# Shaping a minibinder for a phosphoribosyltransferase domain

Target, a phosphoribosyltransferase domain-containing protein from Verrucomicrobiota: MQDLDFETIAARLAAYSFPAGIDGVVGIASGGIVPAALVAQRLGVGLKIVAVNYRDETNEPRFSEPRALAPAPDLKTWRRVLLVDDVYVSGKSWHAARALLPAEVEVLPFVMKGKVDFALIRDIEGCVRWPWRVYN

Starting binder, 65 residues: MSLLERLAKEFGLSEENMREVFQMIEKWAEEAIANGEDFDLSPEGLSTLMSRFEYFRENGLFAAQ

In silico complex, binder last:
């Protein structure tokens, strides 16, 4: 288990070659919220959120309202977006989130950690601790 | 110049305050999802939040943490 700090993450984000022409960033809740905010700030674009854990993947509704039926974010005029999560393993969450976004919008992946070429961190084995999380 | 150094210089925030800012963004996004509402944060909104974080925290305008 490695503890990461903001300085390390900021340095990696500064060195990362993001695709050009990104109009906005969509974060996959909840793990992807802070990663997407950091990327949105890095790119100078807006941030929206998509929730996939309120769909069929959630075994029991824990809410008084049908959150699984909540509308996907309105991307307005965004044509090219990054869809951001914290970790990518099987890709199930990423592809479930992609399916909620308009097909005509170009959606590109980015994650903080994973064995994929769109991950910020590909060289650390095992779990990491994010600086924005409290570990008691 | 790292992202965190740029943010601290531009908005006068410490690393600890930066952690708190991002934790509040996460909380607001989660609350919007729970309420079935859109969450939208513009670059201007992020800048405003960061520049006013100390005021909001001191005056109880954020949820108690």
């Amino acid at each position: 288990m490695q503890d990461l700090d903001f300085e390390t993450i900021a340095a990696r984000l500064a060195a990362y070659s993001f695709p050009a022409g990104i109009d906005g960033v969509v974060g996959i809740a909840s793990g992807g919220i802070v990663p997407a905010a950091l990327v949105a700030q890095r790119l100078g674009v807006g941030l929206k959120i998509v929730a996939v854990n309120y769909r069929d993947e959630t075994n029991e509704p824990r809410f008084s309202e049908p959150r699984a039926l909540a509308p996907a974010p309105d991307l307005k005029t965004w044509r090219r977006v990054l869809l951001v999560d914290d970790v990518y393993v099987s890709g199930k969450s990423w592809h479930a989130a992609r399916a909620l976004l308009p097909a005509e919008v170009e959606v590109l992946p980015f994650v903080m950690k994973g064995k994929v070429d769109f991950a910020l961190i590909r060289d650390i084995e095992g779990c990491v601790r994010w600086p924005w999380r409290v570990y008691n | 110049m790292s992202l965190l150094e740029r943010l601290a210089k531009e908005f006068g925030l410490s690393e600890e305050n930066m952690r708190e800012v991002f934790q509040m963004i996460e909380k607001w996004a989660e609350e919007a999802i729970a309420n079935g509402e859109d969450f939208d944060l513009s670059p201007e909104g992020l800048s405003t939040l960061m520049s006013r974080f100390e005021y909001f925290r001191e005056n109880g305008l954020f949820a108690a943490q």

The target site combined a largely nonpolar helical surface (Phe6, Ala10, Ile33, Val34, Ala37, Leu38), a strand edge (Leu47 to Ile49) and a loop (Pro131 to Arg133). The binder met it with three helices and a short strand. Nothing here was measured: all structures and outcomes are predictions.

Each design edited the best binder so far, called the working design, and was compared with it.

## 1. Helix 1 and the strand

Leu3→Tyr + Leu41→Trp in the binder: predicted to bind less well than the working design. Tyr3 added contacts with target Glu7 and Leu38, and Trp41 reached target Ala37 while keeping its backbone hydrogen bond to target Leu47. However, binder Arg19 lost its hydrogen bond to target Pro131, so the extra bulk may have shifted the fit.

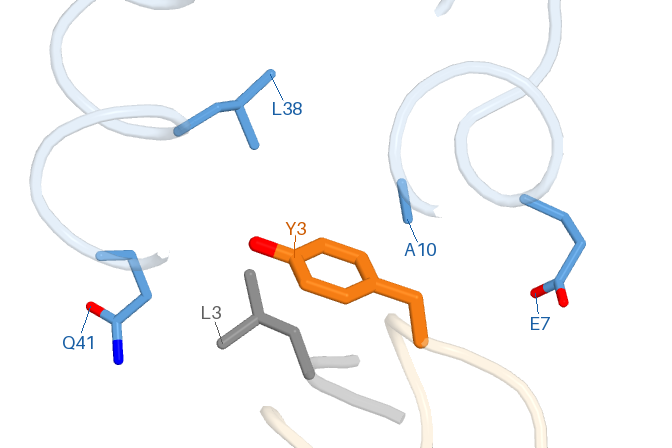
Leu3→Tyr near target Glu7, Ala10 and Leu38, old binder overlaid on the new pose, with the old side chain gray, the new orange and target residues blue. Here and below, any dashes link polar atoms that lie close in one sampled model; a bond that most other predictions lack is treated as absent in the text.

## 2. Positions 15 and 39

Following Glu15→Ala + Phe39→Ala, the binder was predicted to bind more weakly. Position 15, in helix 2, let go of target Phe6. On the strand, Ala39 gained a backbone hydrogen bond to target Ile49 but no longer touched target Leu47. Alanine probably covered too little of these nonpolar surfaces.

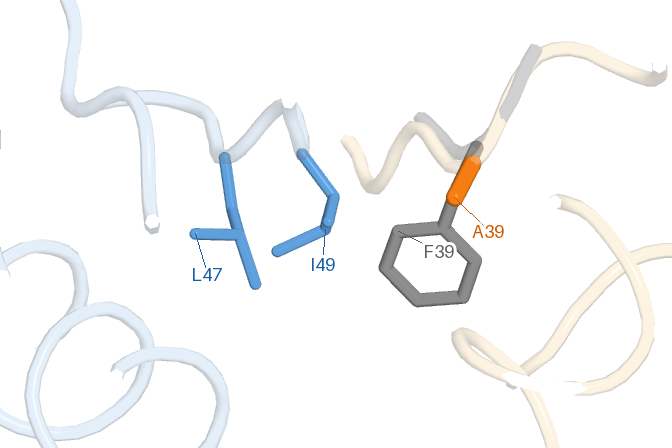
Phe39→Ala beside target Leu47 and Ile49.

## 3. Helix 2 and the strand

My read on Glu15→Arg + Glu30→Lys + Phe39→His + Leu41→Gln: a large predicted loss in affinity. No reliable complex emerged. Two charges were reversed and two nonpolar partners of target Leu47 became polar, so several causes were plausible.

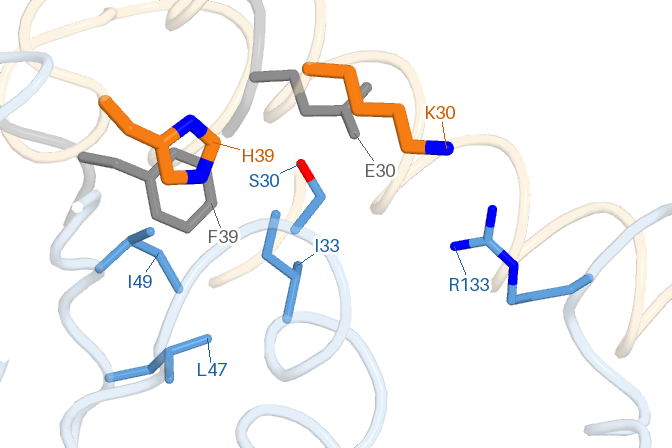
Phe39→His and Glu30→Lys with target Ser30, Leu47 and Ile49.

## 4. Across the three helices

The model suggested that Leu3→Arg + Leu7→Tyr + Arg19→Met + Pro43→Ser left recognition of the target about unchanged. Arg3 lay against target Gln41, which Tyr7 only grazed. Met19 traded a hydrogen bond for packing against target Pro131 and Trp132, while Ser43 kept only target Val45. Gains and losses may have cancelled, and the starting binder stayed the working design.

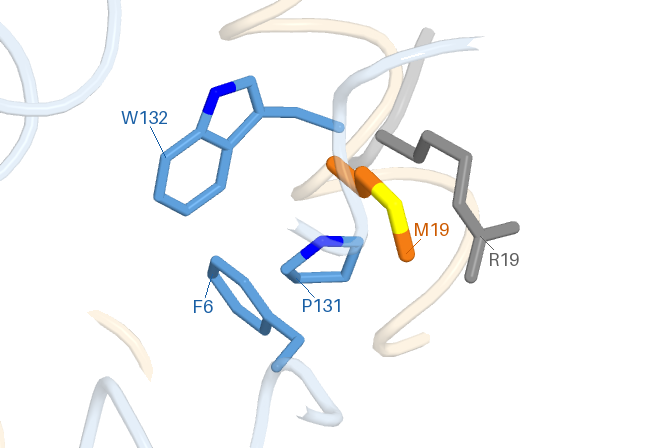
Arg19→Met near target Phe6, Pro131 and Trp132.

## 5. The middle of the interface

Arg19→Thr + Ile25→Arg + Glu26→Arg + Leu41→Arg in the binder: predicted to be a far poorer binder. Its placement was uncertain. Binder Glu26 had formed a salt bridge with target Arg133, which arginine would repel. Charges also replaced the nonpolar groups facing target Ala37 and Leu47.

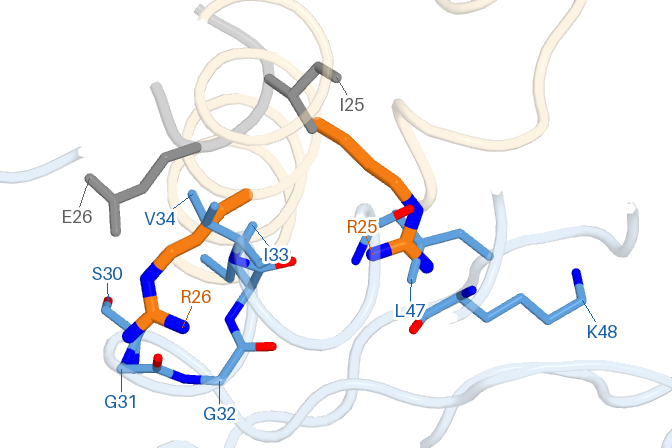
Ile25→Arg and Glu26→Arg, overlaid on the earlier pose, near target Ile33, Val34 and Ala37.

## 6. Neighbours on the strand

Following Asp40→Lys + Leu41→Tyr, predicted binding was much weaker. The model could not dock this binder convincingly. Lysine put a positive charge where Asp40 had paired with target Lys48, and tyrosine may have crowded target Leu47.

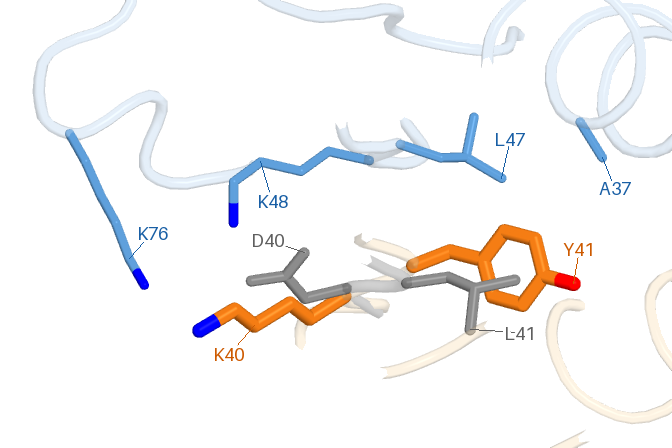
Leu41→Tyr and Asp40→Lys beside target Leu47, Lys48 and Lys76.

## 7. Positions 19, 23, 26 and 39

My read on Arg19→Ile + Gln23→Asn + Glu26→Arg + Phe39→Tyr: a steep drop in predicted affinity. No dependable arrangement was found. The first three edits altered side chains bonded to target Pro131, Trp132 and Arg133, possibly releasing that loop. Tyr39 also brought a hydroxyl to a nonpolar contact.

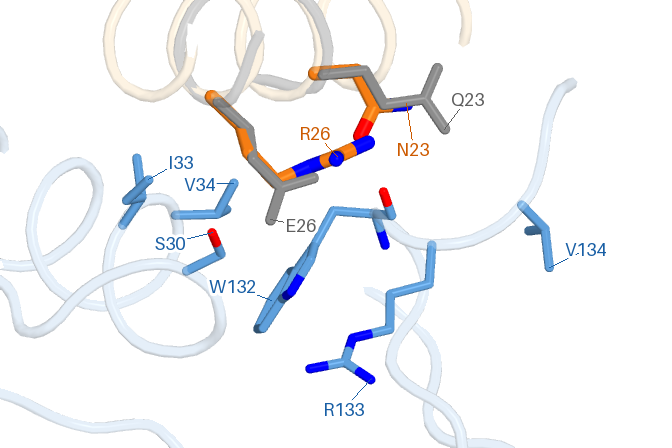
Glu26→Arg and Gln23→Asn near target Val34, Trp132 and Arg133.

## 8. The periphery

The model suggested that Ser2→Thr + Leu4→Ile + Asn17→Glu + Phe62→Leu made no real difference to recognition. Ile4 added target Ile9 and Leu38 to its contacts, but binder Leu7 left target Gln41. Thr2 only brushed the surface, and positions 17 and 62 had no lasting contact before or after. These edits were not kept.

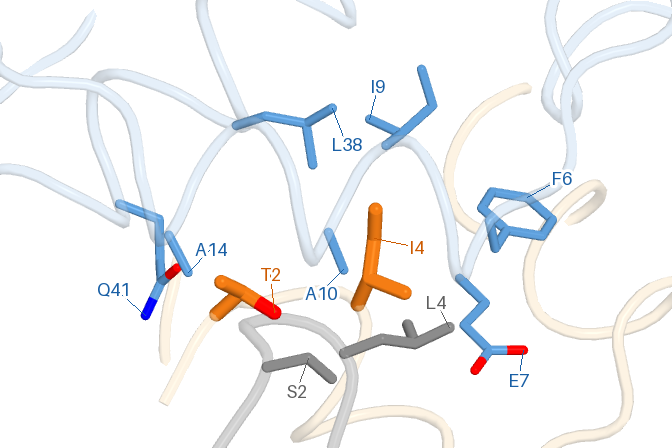
Leu4→Ile and Ser2→Thr near target Phe6, Ile9 and Ala10.

## 9. Position 3 and the strand region

Leu3→His + Phe39→Trp + Leu41→Gly + Ser42→Ile in the binder: expected to bind far less well. The complex could not be modelled with confidence. Glycine removed the side chain resting on target Leu47 and may have loosened the strand, though the other edits could have contributed.

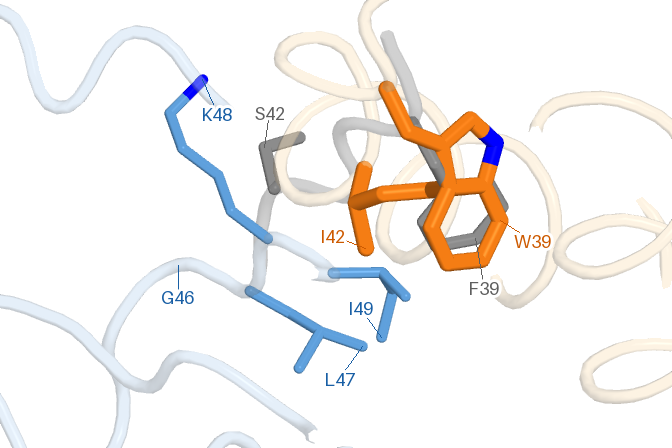
Phe39→Trp and Ser42→Ile along target Gly46 to Ile49.

## 10. Positions 7 and 39

Following Leu7→Met + Phe39→Leu, predicted binding fell sharply. No trustworthy binding mode remained, although both edits stayed nonpolar. Target Leu47 and Ile49 may prefer a flat ring, but alanine at binder position 39 had cost less in design 2, so the contacts did not explain a loss this large.

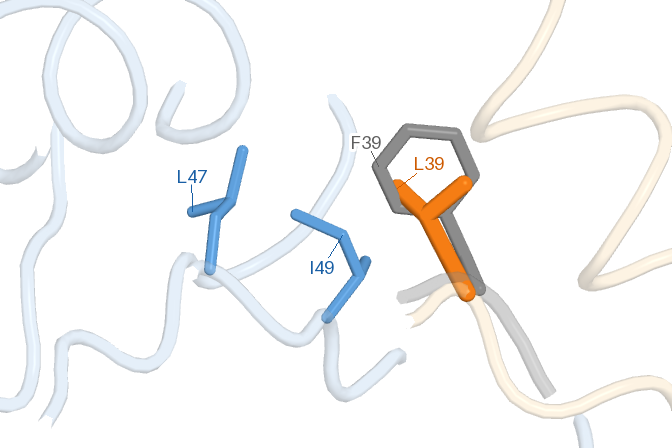
Phe39→Leu facing target Leu47 and Ile49.

## 11. Positions 4, 38, 40 and 47

My read on Leu4→Ile + Asp38→Glu + Asp40→Glu + Ser47→Asn: a predicted gain in affinity. Glu38, in the loop before the strand, settled against target Pro73, and Glu40 preserved the salt bridge to target Lys48. In helix 3, Asn47 made a new hydrogen bond to target Gln41, while Ile4 kept leucine's contacts. Longer polar side chains may have reached better, though no edit was tested alone. This became the working design.

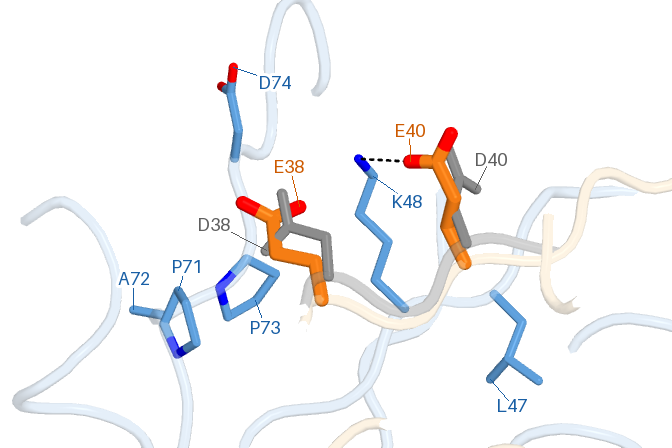
Asp40→Glu and Asp38→Glu near target Lys48, Pro73 and Asp74.

## 12. Helices 1 and 2

The model suggested that Leu3→Trp + Gln23→Phe + Glu26→Phe + Ala29→Phe hindered recognition. Trp3 spread across target Leu13, Ala14 and Leu38, and Phe29 reached target Leu47 and Ile49. Yet the hydrogen bond to target Trp132 and the salt bridge to target Arg133 vanished. Extra nonpolar packing apparently could not replace those polar links.

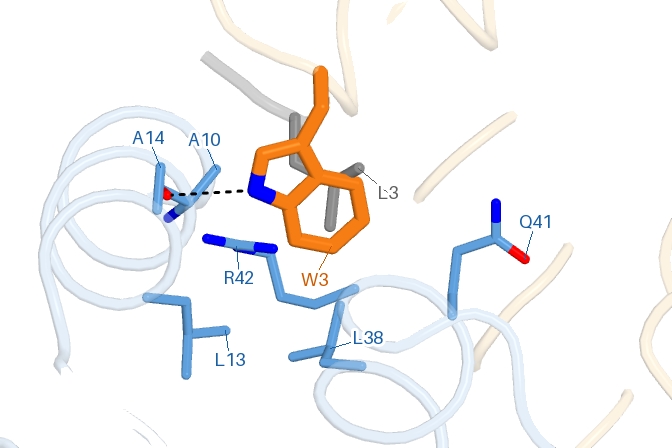
Leu3→Trp among target Ala10, Leu13, Leu38 and Arg42.

## 13. Along helix 2

Met18→Ile + Glu30→Leu in the binder: predicted to be a far better binder than the working design. Ile18 met target Phe6, where methionine had made no lasting contact. Leu30 gave up a hydrogen bond to target Ser30 but nestled against it and target Ile33 and Tyr54, a setting that seemed to suit a nonpolar group. Binder Arg19 and Phe22 also gained packing against target Trp132. Both edits were carried forward.

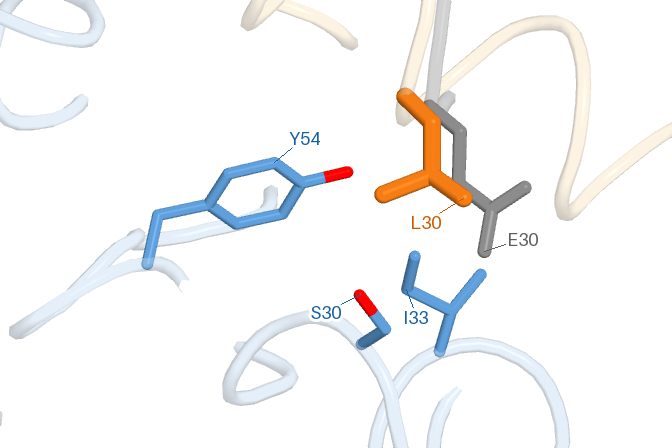
Glu30→Leu with target Ser30, Ile33 and Tyr54.

## 14. Helices 2 and 3

Following Glu15→Asp + Arg52→Leu, the binder was predicted to bind much more weakly. The shorter Asp15 lost target Phe6, and binder Phe22, Leu46 and Met50 each lost a contact. Position 52 had no stable target partner either way, so any effect there was probably indirect.

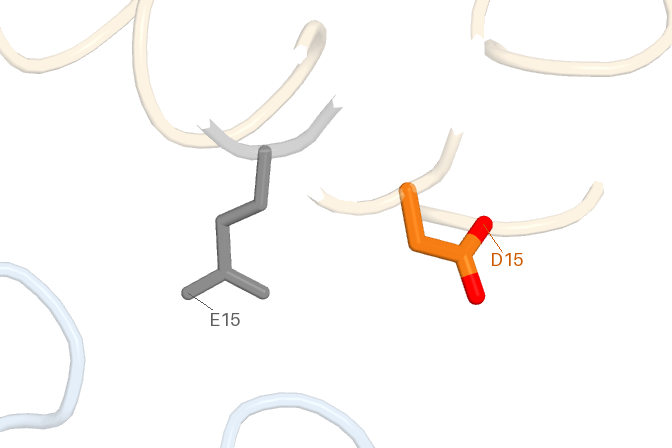
Glu15→Asp, old binder overlaid on the new pose, with no target residue close enough to draw.

## 15. Positions 2 and 15

My read on Ser2→Thr + Glu15→Asp: a predicted loss in affinity. Thr2 picked up target Ala10 and Ala11, but Asp15 left target Phe6 and sat near the like-charged target Glu7. Binder Ile18 and Phe22 also lost Phe6, though Ile4 and Arg19 regained it. Together with design 14, this hinted that glutamate's extra length mattered.

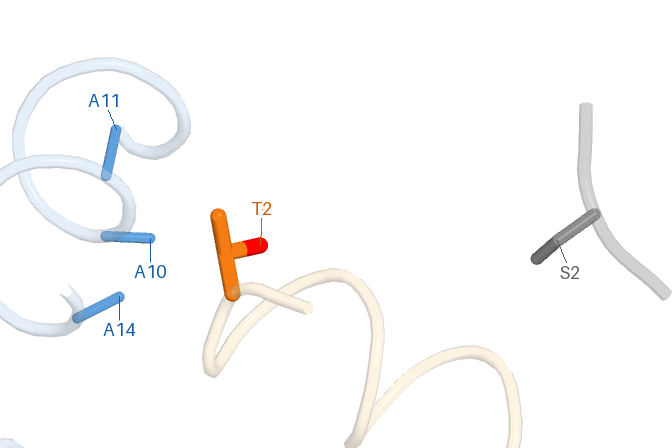
Ser2→Thr near target Ala10, Ala11 and Ala14, old binder overlaid on the new pose.

## 16. Positions 30, 39, 46 and 53

The model suggested that Leu30→Tyr + Phe39→Asn + Leu46→Asn + Phe53→Arg severely hindered recognition. It found no credible complex. The last three edits placed polar groups where the binder had covered target Ile49, Ala37, Leu47, Phe6 and Leu38, and such groups are costly to bury.

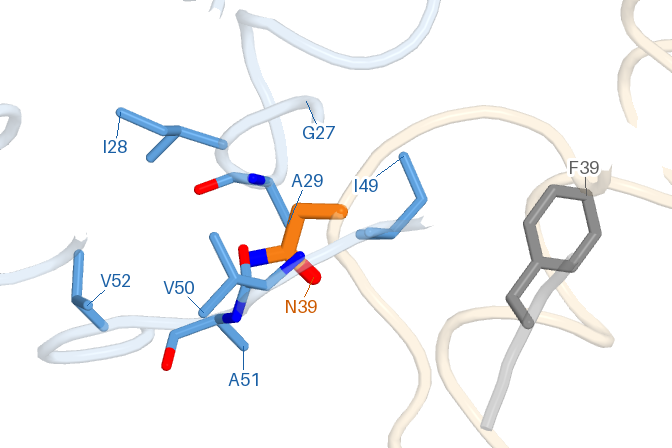
Phe39→Asn, overlaid on the earlier pose, near target Ala29, Ile49 and Ala51.

## The resulting binder

Design 13 was the best overall, predicted to bind far better than the start, with a confidently modelled interface. It carried Leu4→Ile + Met18→Ile + Glu30→Leu + Asp38→Glu + Asp40→Glu + Ser47→Asn.

Final sequence: MSLIERLAKEFGLSEENIREVFQMIEKWALEAIANGEEFELSPEGLNTLMSRFEYFRENGLFAAQ

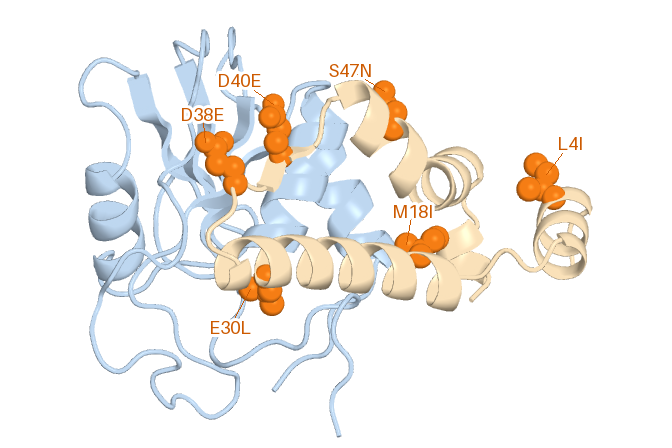
The final complex, with the target pale blue, the binder pale orange and side chains that differ from the start as orange spheres.

## What this target wants

The predictions favored nonpolar cover: binder Ile18, Phe22 and Phe53 around target Phe6, Leu30 against target Ile33 and Tyr54, and Leu46 and Met50 over target Ala37. Along the target's strand edge they favored binder Phe39 and Leu41. Every design that changed either fared worse, though always alongside other edits.

They also favored acids at binder positions 26 and 40, facing target Arg133 and Lys48, and hydrogen-bond donors at 19 and 23 for the target loop's backbone, although a design with Met19 held level. Glutamate suited positions 15 and 38.

The predictions argued against reversing those charges, shortening Glu15, putting polar groups on the nonpolar face, and trading polar links for aromatic bulk.